Interviewer: The target is Transcription regulator PadR N-terminal domain-containing protein.

Target sequence: MEDNSGHLKKFQKELSAGTVSLVLLAVLAQSRQPMYGYQIAKRLEEVGEGVLAGKQSALYPVLRNLEGAGLLASEVEPSISGPPRRYYRITKQGREVLRDWVDAWSATRDSVDAVLQGGV

Starting minibinder: GLDEEVEKLAEKFRAFLENNPEEKAYGESILSNEDDRFRFLFDAKLVREAKGKSPEAYEDAIELAVDAMVADRAVALIQRFVNQ

Structure prediction before any mutation:
Amino acid sequence: MEDNSGHLKKFQKELSAGTVSLVLLAVLAQSRQPMYGYQIAKRLEEVGEGVLAGKQSALYPVLRNLEGAGLLASEVEPSISGPPRRYYRITKQGREVLRDWVDAWSATRDSVDAVLQGGV
Amino acid sequence: GLDEEVEKLAEKFRAFLENNPEEKAYGESILSNEDDRFRFLFDAKLVREAKGKSPEAYEDAIELAVDAMVADRAVALIQRFVNQ
Repeated sequence: MEDNSGHLKKFQKELSAGTVSLVLLAVLAQSRQPMYGYQIAKRLEEVGEGVLAGKQSALYPVLRNLEGAGLLASEVEPSISGPPRRYYRITKQGREVLRDWVDAWSATRDSVDAVLQGGV
Repeated sequence: GLDEEVEKLAEKFRAFLENNPEEKAYGESILSNEDDRFRFLFDAKLVREAKGKSPEAYEDAIELAVDAMVADRAVALIQRFVNQ
């Protein structure tokens, strides 16, 4: 009878919470230029709905936390036609941390996939 | 996708400007540049969605918009638009 979509939504939220910082650092590391919040949101949309789909409101809190940890930096750029633009870039420390996080993710992915390939 | 959601919000924002002539010049200046239009309306979208969740979420979204835009005028415009 009951609505299993609630269980799935909770699982997806937990997955997103555990991975969004990794994905944000990777997006910024792959970019040749600093990025504005909207540009980052569009890039995440292109990656896939599962990463941040429907949770765009979490974007700025995560960016703020990563900057506070020294993994990102931001600067304000004026605009003639509108408000100033805050753009973000990965720091040297952010690139070092990202390498460690990619290794940790790879190990986690391999462990989960090994169990799932055993049949469910 | 996101571009379509923002453009739908742009139509509501244009209607808002027609009913609020004191904001029209500034609002149209923002809309005149594609990057400024999408960036402003993306932030407005986030504030609007937060207001629909709770007063606490709304206040958090306003604080984040202040940080993101560093422009009191633009944040005030978002607030007037979202609370119309």

Structures and outcomes here are all computed, and none is confirmed by experiment.

What happens when the binder takes D36N and E63Q together?

Designer: Predicted affinity is lower, so the starting design remains the baseline. Binder D36, in helix 3, hydrogen-bonds to the target's S79, S81 and G82 backbone and pairs with its R85. Binder E63, in helix 4, pairs with target R64. Both negative charges disappear, but the mutant cannot be placed reliably, so its contacts are unknown.

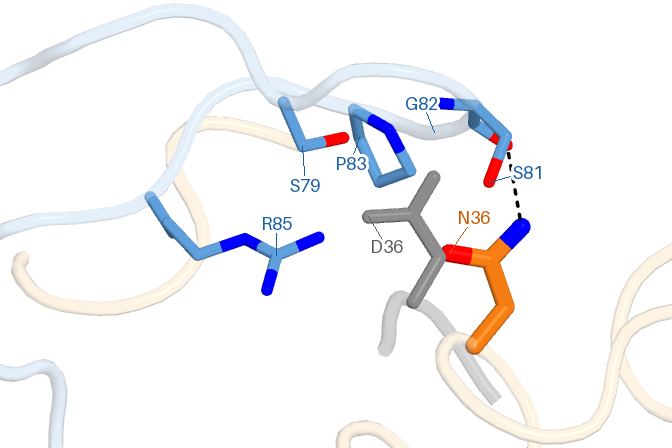
D36N near target S79, S81, G82 and R85, with the old side chain gray, the new one orange and target residues blue. Here and below, any dashes link polar atoms that lie close in one sampled model; a bond that most other predictions lack is treated as absent in the text.

Interviewer: What about E63Q with A71Y?

Designer: That pair is predicted to impair binding severely, and no dependable arrangement emerges. In the baseline, binder loop residue A71 rests against target P83. Tyrosine may be too bulky there, though its effect cannot be separated from losing the salt bridge to target R64.

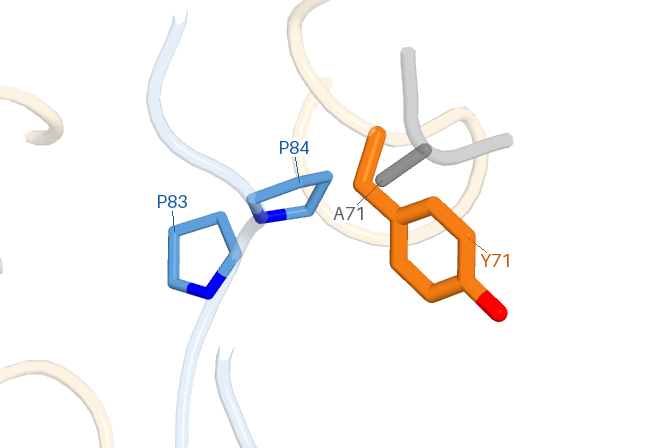
A71Y beside target P83 and P84.

Interviewer: And D36N alone?

Designer: It is predicted to be harmful. Asparagine hydrogen-bonds only to the target's S81 backbone. Binder S29 and I30 also lose their bonds to S81, and binder N33 its bond to target R85. In this setting, the aspartate seems to hold a wider polar network together.

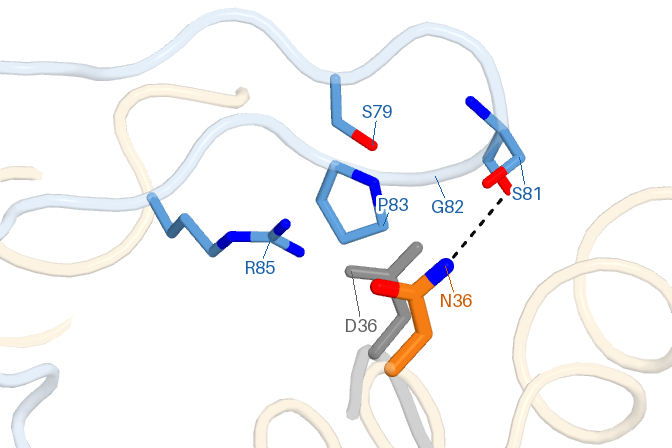
D36N among target S79, S81, G82 and R85.

Interviewer: How does D3L with D67A fare?

Designer: Predicted affinity is far lower, with no trustworthy placement. Binder D3, in helix 1, hydrogen-bonds to target Y38 and pairs with target K42, while binder D67, in helix 4, pairs with target R64. Nonpolar replacements cannot supply those interactions, although either change could dominate the loss.

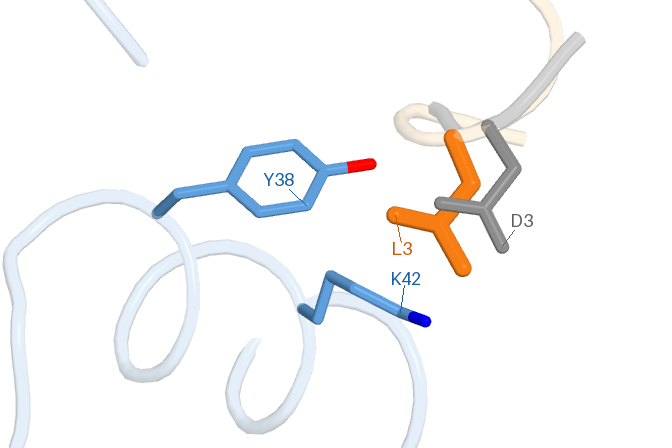
D3L near target Y38 and K42, with the mutant overlaid on the baseline's pose.

Interviewer: What does V6L do?

Designer: It is predicted to improve binding and enters the baseline. Valine in helix 1 only grazes target Y38, whereas the longer leucine packs against the ring, probably burying more nonpolar surface. Elsewhere, binder A68 gains a backbone hydrogen bond with target R86, and binder N33 loses its bond to target R85.

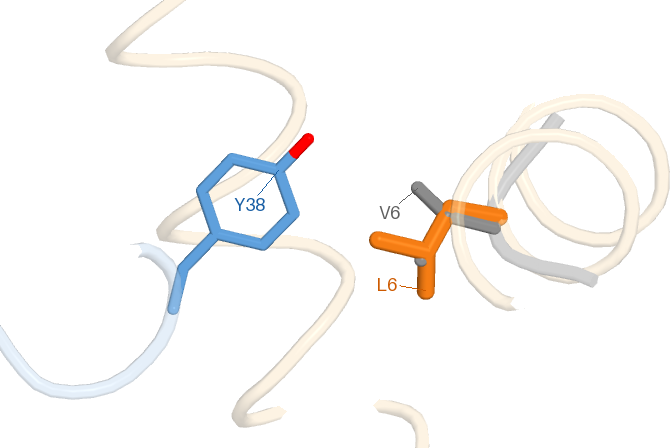
V6L beside target Y38.

Interviewer: And L2Y combined with L64E?

Designer: The combination is predicted to be very harmful, and the binder's position becomes uncertain. Its L2, in helix 1, normally lies against target Y38, A41 and K42, and its L64, in helix 4, against target Y60 and P61. Tyrosine might crowd the first patch, or glutamate might bury a charge in the second.

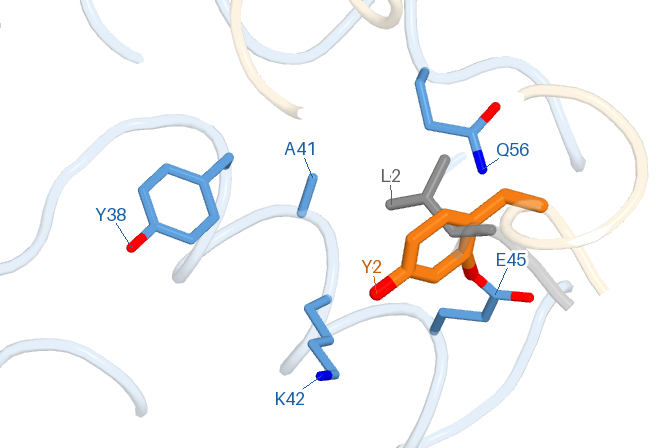
L2Y near target Y38, A41, K42 and E45.

Interviewer: What comes of G1S with F38L?

Designer: Predicted affinity is higher, and both are carried forward. At the binder's tip, serine, like glycine, hardly reaches target E45. In helix 3, leucine takes over phenylalanine's contact with target Y38. Binder D35 gains packing and a hydrogen bond with target Y36, while binder M69 leaves target P83. The smaller leucine may let the helix settle differently, but neither change is examined alone.

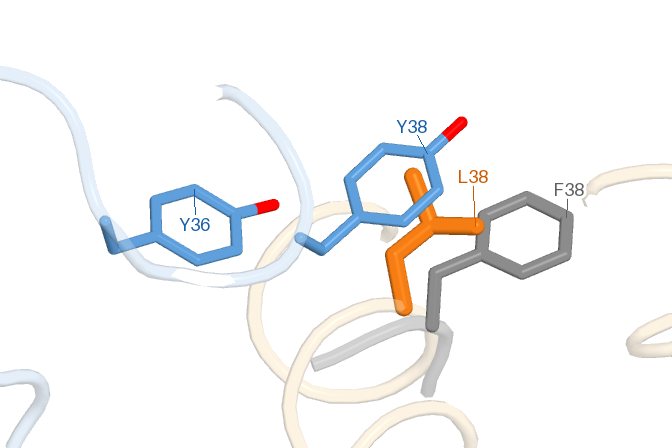
F38L beside target Y36 and Y38.

Interviewer: What about the neighbouring change, R39Q?

Designer: It is predicted to be helpful, and this mutant becomes the baseline. Arginine hydrogen-bonds to the backbone of target P83 and P84, but also lies against the target's positive R85. Glutamine still packs with target Y36 and R85, and bonds instead to the target's G37 backbone and Y60. Binder M69 returns to target P83. The new bonds, reduced repulsion or both could explain the gain.

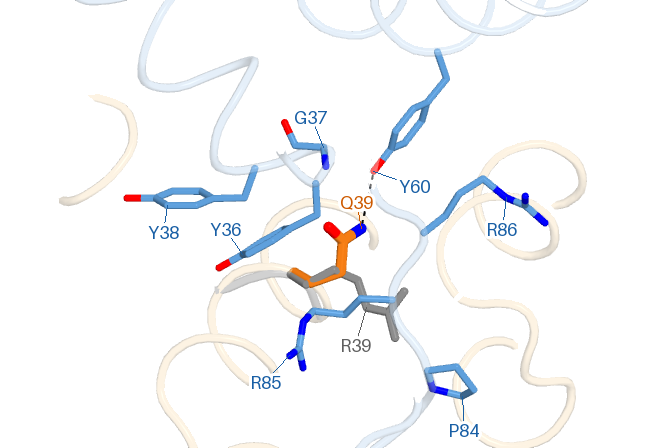
R39Q among target Y36, G37, Y60, P84 and R85.

Interviewer: How does D36N behave on this baseline?

Designer: Here it is predicted to be harmless, without a gain, so aspartate stays. Asparagine now hydrogen-bonds to target S79, S81 and R85, although binder I30 loses its backbone bond to S81. Perhaps the negative charge matters less once binder R39 is gone, but other positions have changed too.

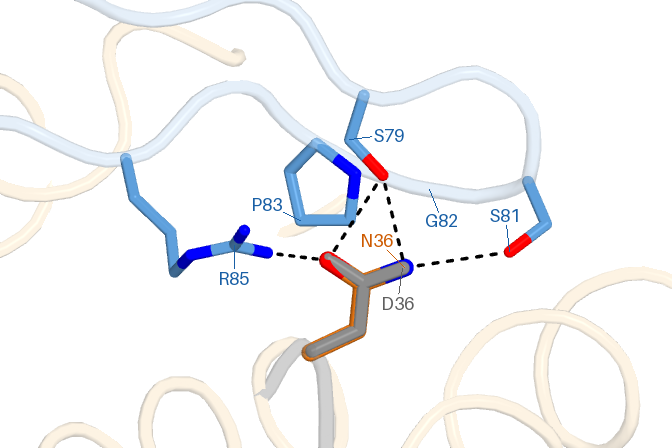
D36N near target S79, S81 and R85.

Interviewer: And S32K, in helix 2?

Designer: Predicted affinity is about the same, and the baseline stands. Serine only brushes target S81, and lysine finds no lasting partner, which suggests a peripheral position. Binder I30 loses its backbone bond to S81 at no evident cost.

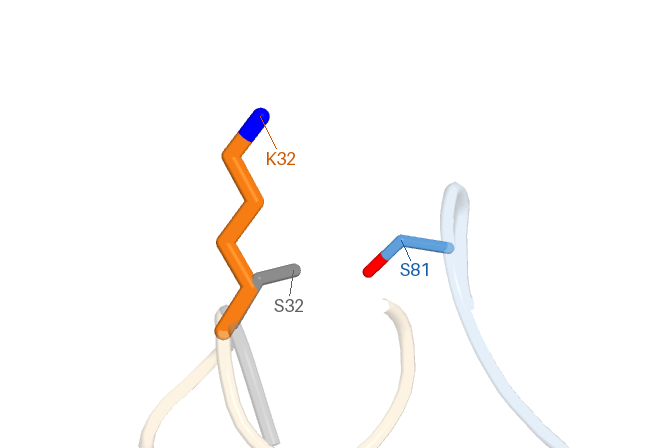
S32K near target S81.

Interviewer: What does L2H do?

Designer: It is predicted to impair binding. Histidine lies against target E45 and Q56, abandoning leucine's patch on target Y38, A41 and K42. Binder D3 also stops packing against K42. The more polar ring appears to be a poor substitute on that surface.

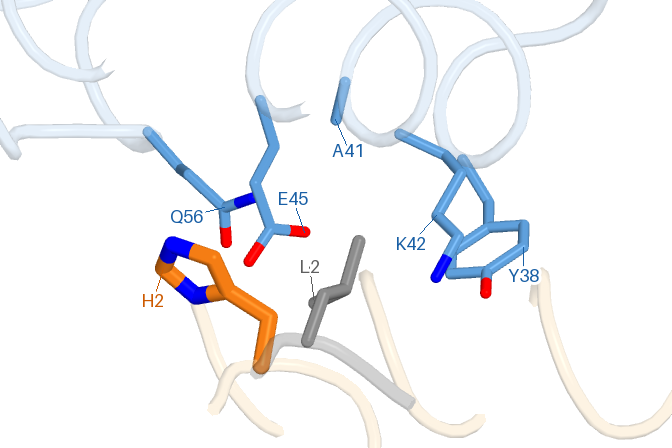
L2H among target Y38, A41, K42, E45 and Q56.

Interviewer: How about A71L?

Designer: Predicted affinity is lower. Leucine keeps alanine's contact with target P83 and also reaches target P84, so the contacts alone do not explain the drop. Taken with the mutant containing A71Y, it suggests that this binder loop accommodates bulk poorly.

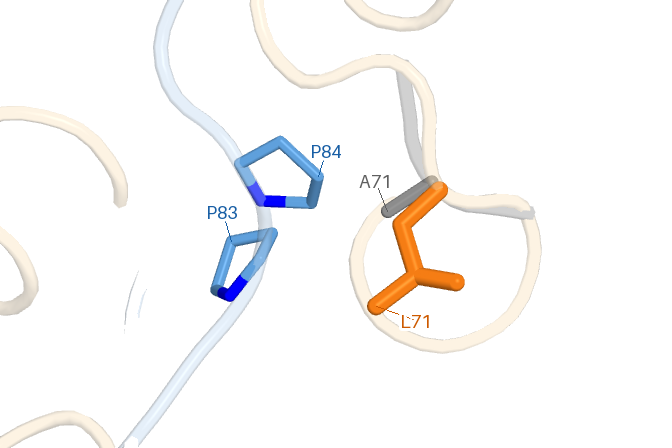
A71L beside target P83 and P84.

Interviewer: What happens with F42Q and L64Y?

Designer: Together they are predicted to be harmful. Binder F42, in helix 3, spans target G37, Y38, A41, Q56, L59 and Y60, of which glutamine retains only Y38. Tyrosine keeps leucine's contacts with target Y60 and P61 and adds target R64, against which binder E63 now packs too. Binder I30 loses its bond to target S81. Losing the broad aromatic contact is a plausible cause, though the pairing leaves that unproven.

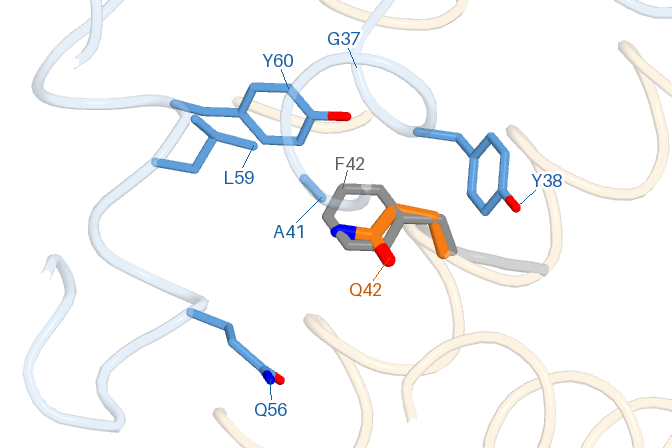
F42Q among target G37, Y38, A41, Q56, L59 and Y60.

Interviewer: And L2R?

Designer: This mutant's predicted affinity is lower. Arginine forms a salt bridge with target E45 but gives up target Y38, A41 and K42, and binder D3 again loses its packing on K42. The charge pair apparently cannot repay the loss of leucine's nonpolar contacts.

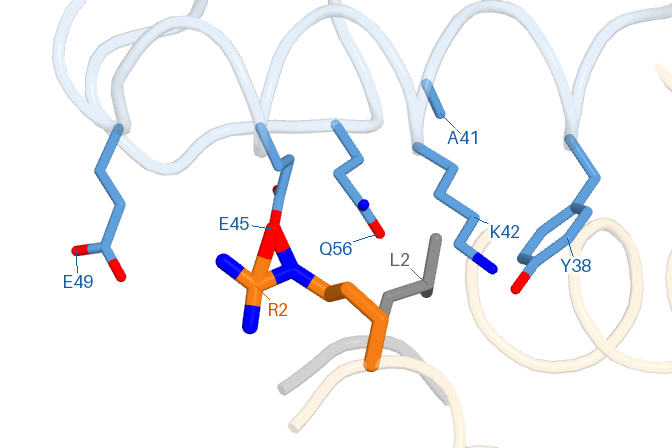
L2R near target Y38, A41, K42 and E45.

Interviewer: What about D36S?

Designer: It is predicted to be harmless, but is not carried forward. Serine hydrogen-bonds to target S79 and R85, giving up the salt bridge and the bonds to target S81 and G82. As with asparagine, a small neutral polar group seems sufficient on this baseline.

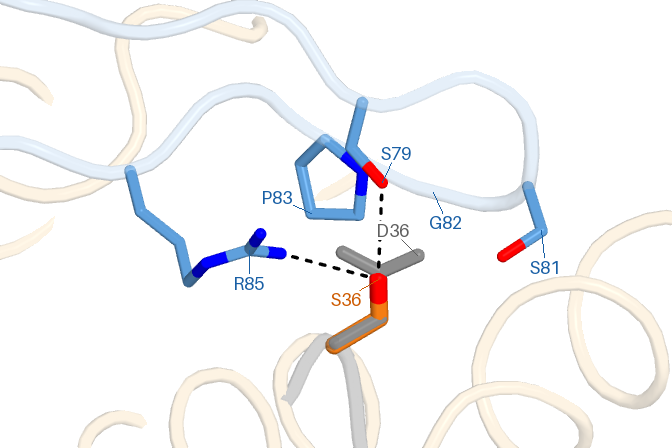
D36S among target S79, S81, G82 and R85.

Interviewer: How does S29N fare?

Designer: Predicted binding is essentially unchanged, so serine stays. From helix 2 it hydrogen-bonds to the target's S81 backbone, which suggests a role, yet asparagine only skims S81. That bond therefore looks dispensable.

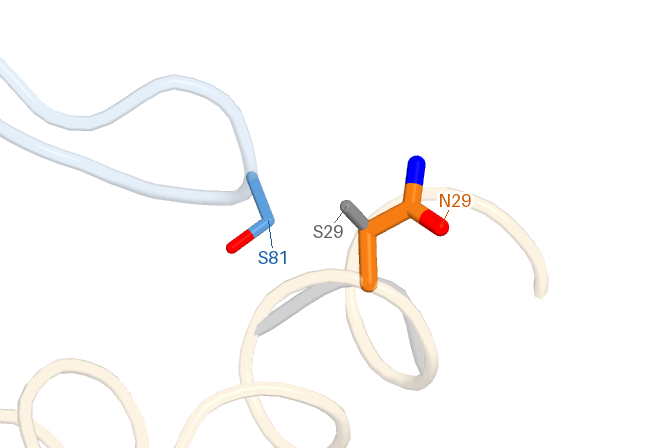
S29N beside target S81.

Interviewer: And N33D?

Designer: The change is predicted to be neutral, leaving the baseline as it is. Either side chain on this binder loop makes only glancing contact with target S81 and R85, probably too little for the added charge to matter.

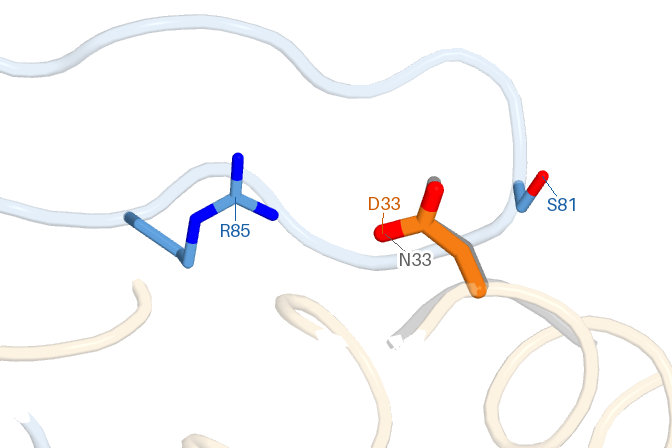
N33D near target S81 and R85.

Interviewer: What does F42W do?

Designer: Predicted affinity holds roughly level, and phenylalanine stays. Tryptophan still covers target G37, Y38, A41 and Q56, and trades packing on target L59 and Y60 for a hydrogen bond to Y60. Either aromatic side chain appears to suit the site.

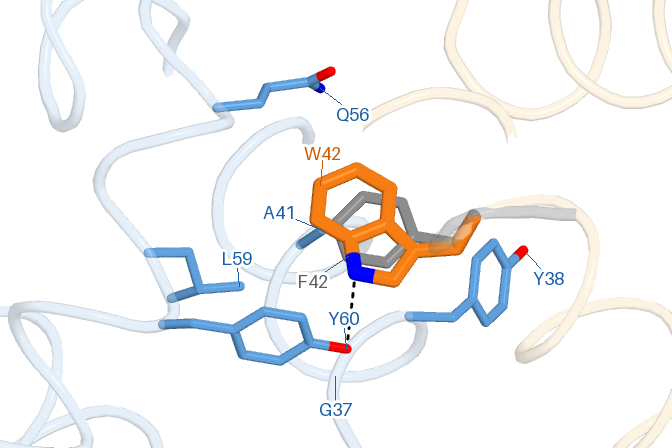
F42W among target G37, Y38, A41, Q56, L59 and Y60.

Interviewer: Which design is best overall?

Designer: The one carrying G1S, V6L, F38L and R39Q. Its predicted affinity is far higher than the starting design's, and its interface is modelled with confidence.

Its sequence is: SLDEELEKLAEKFRAFLENNPEEKAYGESILSNEDDRLQFLFDAKLVREAKGKSPEAYEDAIELAVDAMVADRAVALIQRFVNQ

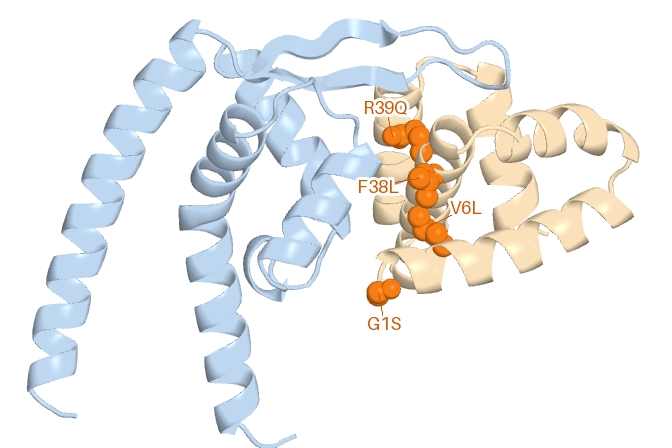
The whole complex, with the target pale blue, the binder pale orange and side chains that differ from the start as orange spheres.

Interviewer: What does this target want from a binder?

Designer: The predictions favor nonpolar packing around target Y38 and Y60. On the binder, that means leucines at 2 and 6 and an aromatic ring at 42. Leucine also fits at 38 and 64, though that evidence comes from paired changes. At binder position 39, they favor glutamine over arginine, with hydrogen bonds to target G37 and Y60.

Binder position 36 suits a small hydrogen-bonding side chain facing target S79, S81 and R85, with aspartate the safest across backgrounds. Keeping binder D3 and D67 opposite target K42 and R64 looks prudent, although they are only removed together. Binder positions 29, 32 and 33 tolerate the polar replacements tried.

The predictions argue against histidine or arginine at binder position 2, bulk at 71 and, less certainly, glutamine at 42 or glutamate at 64.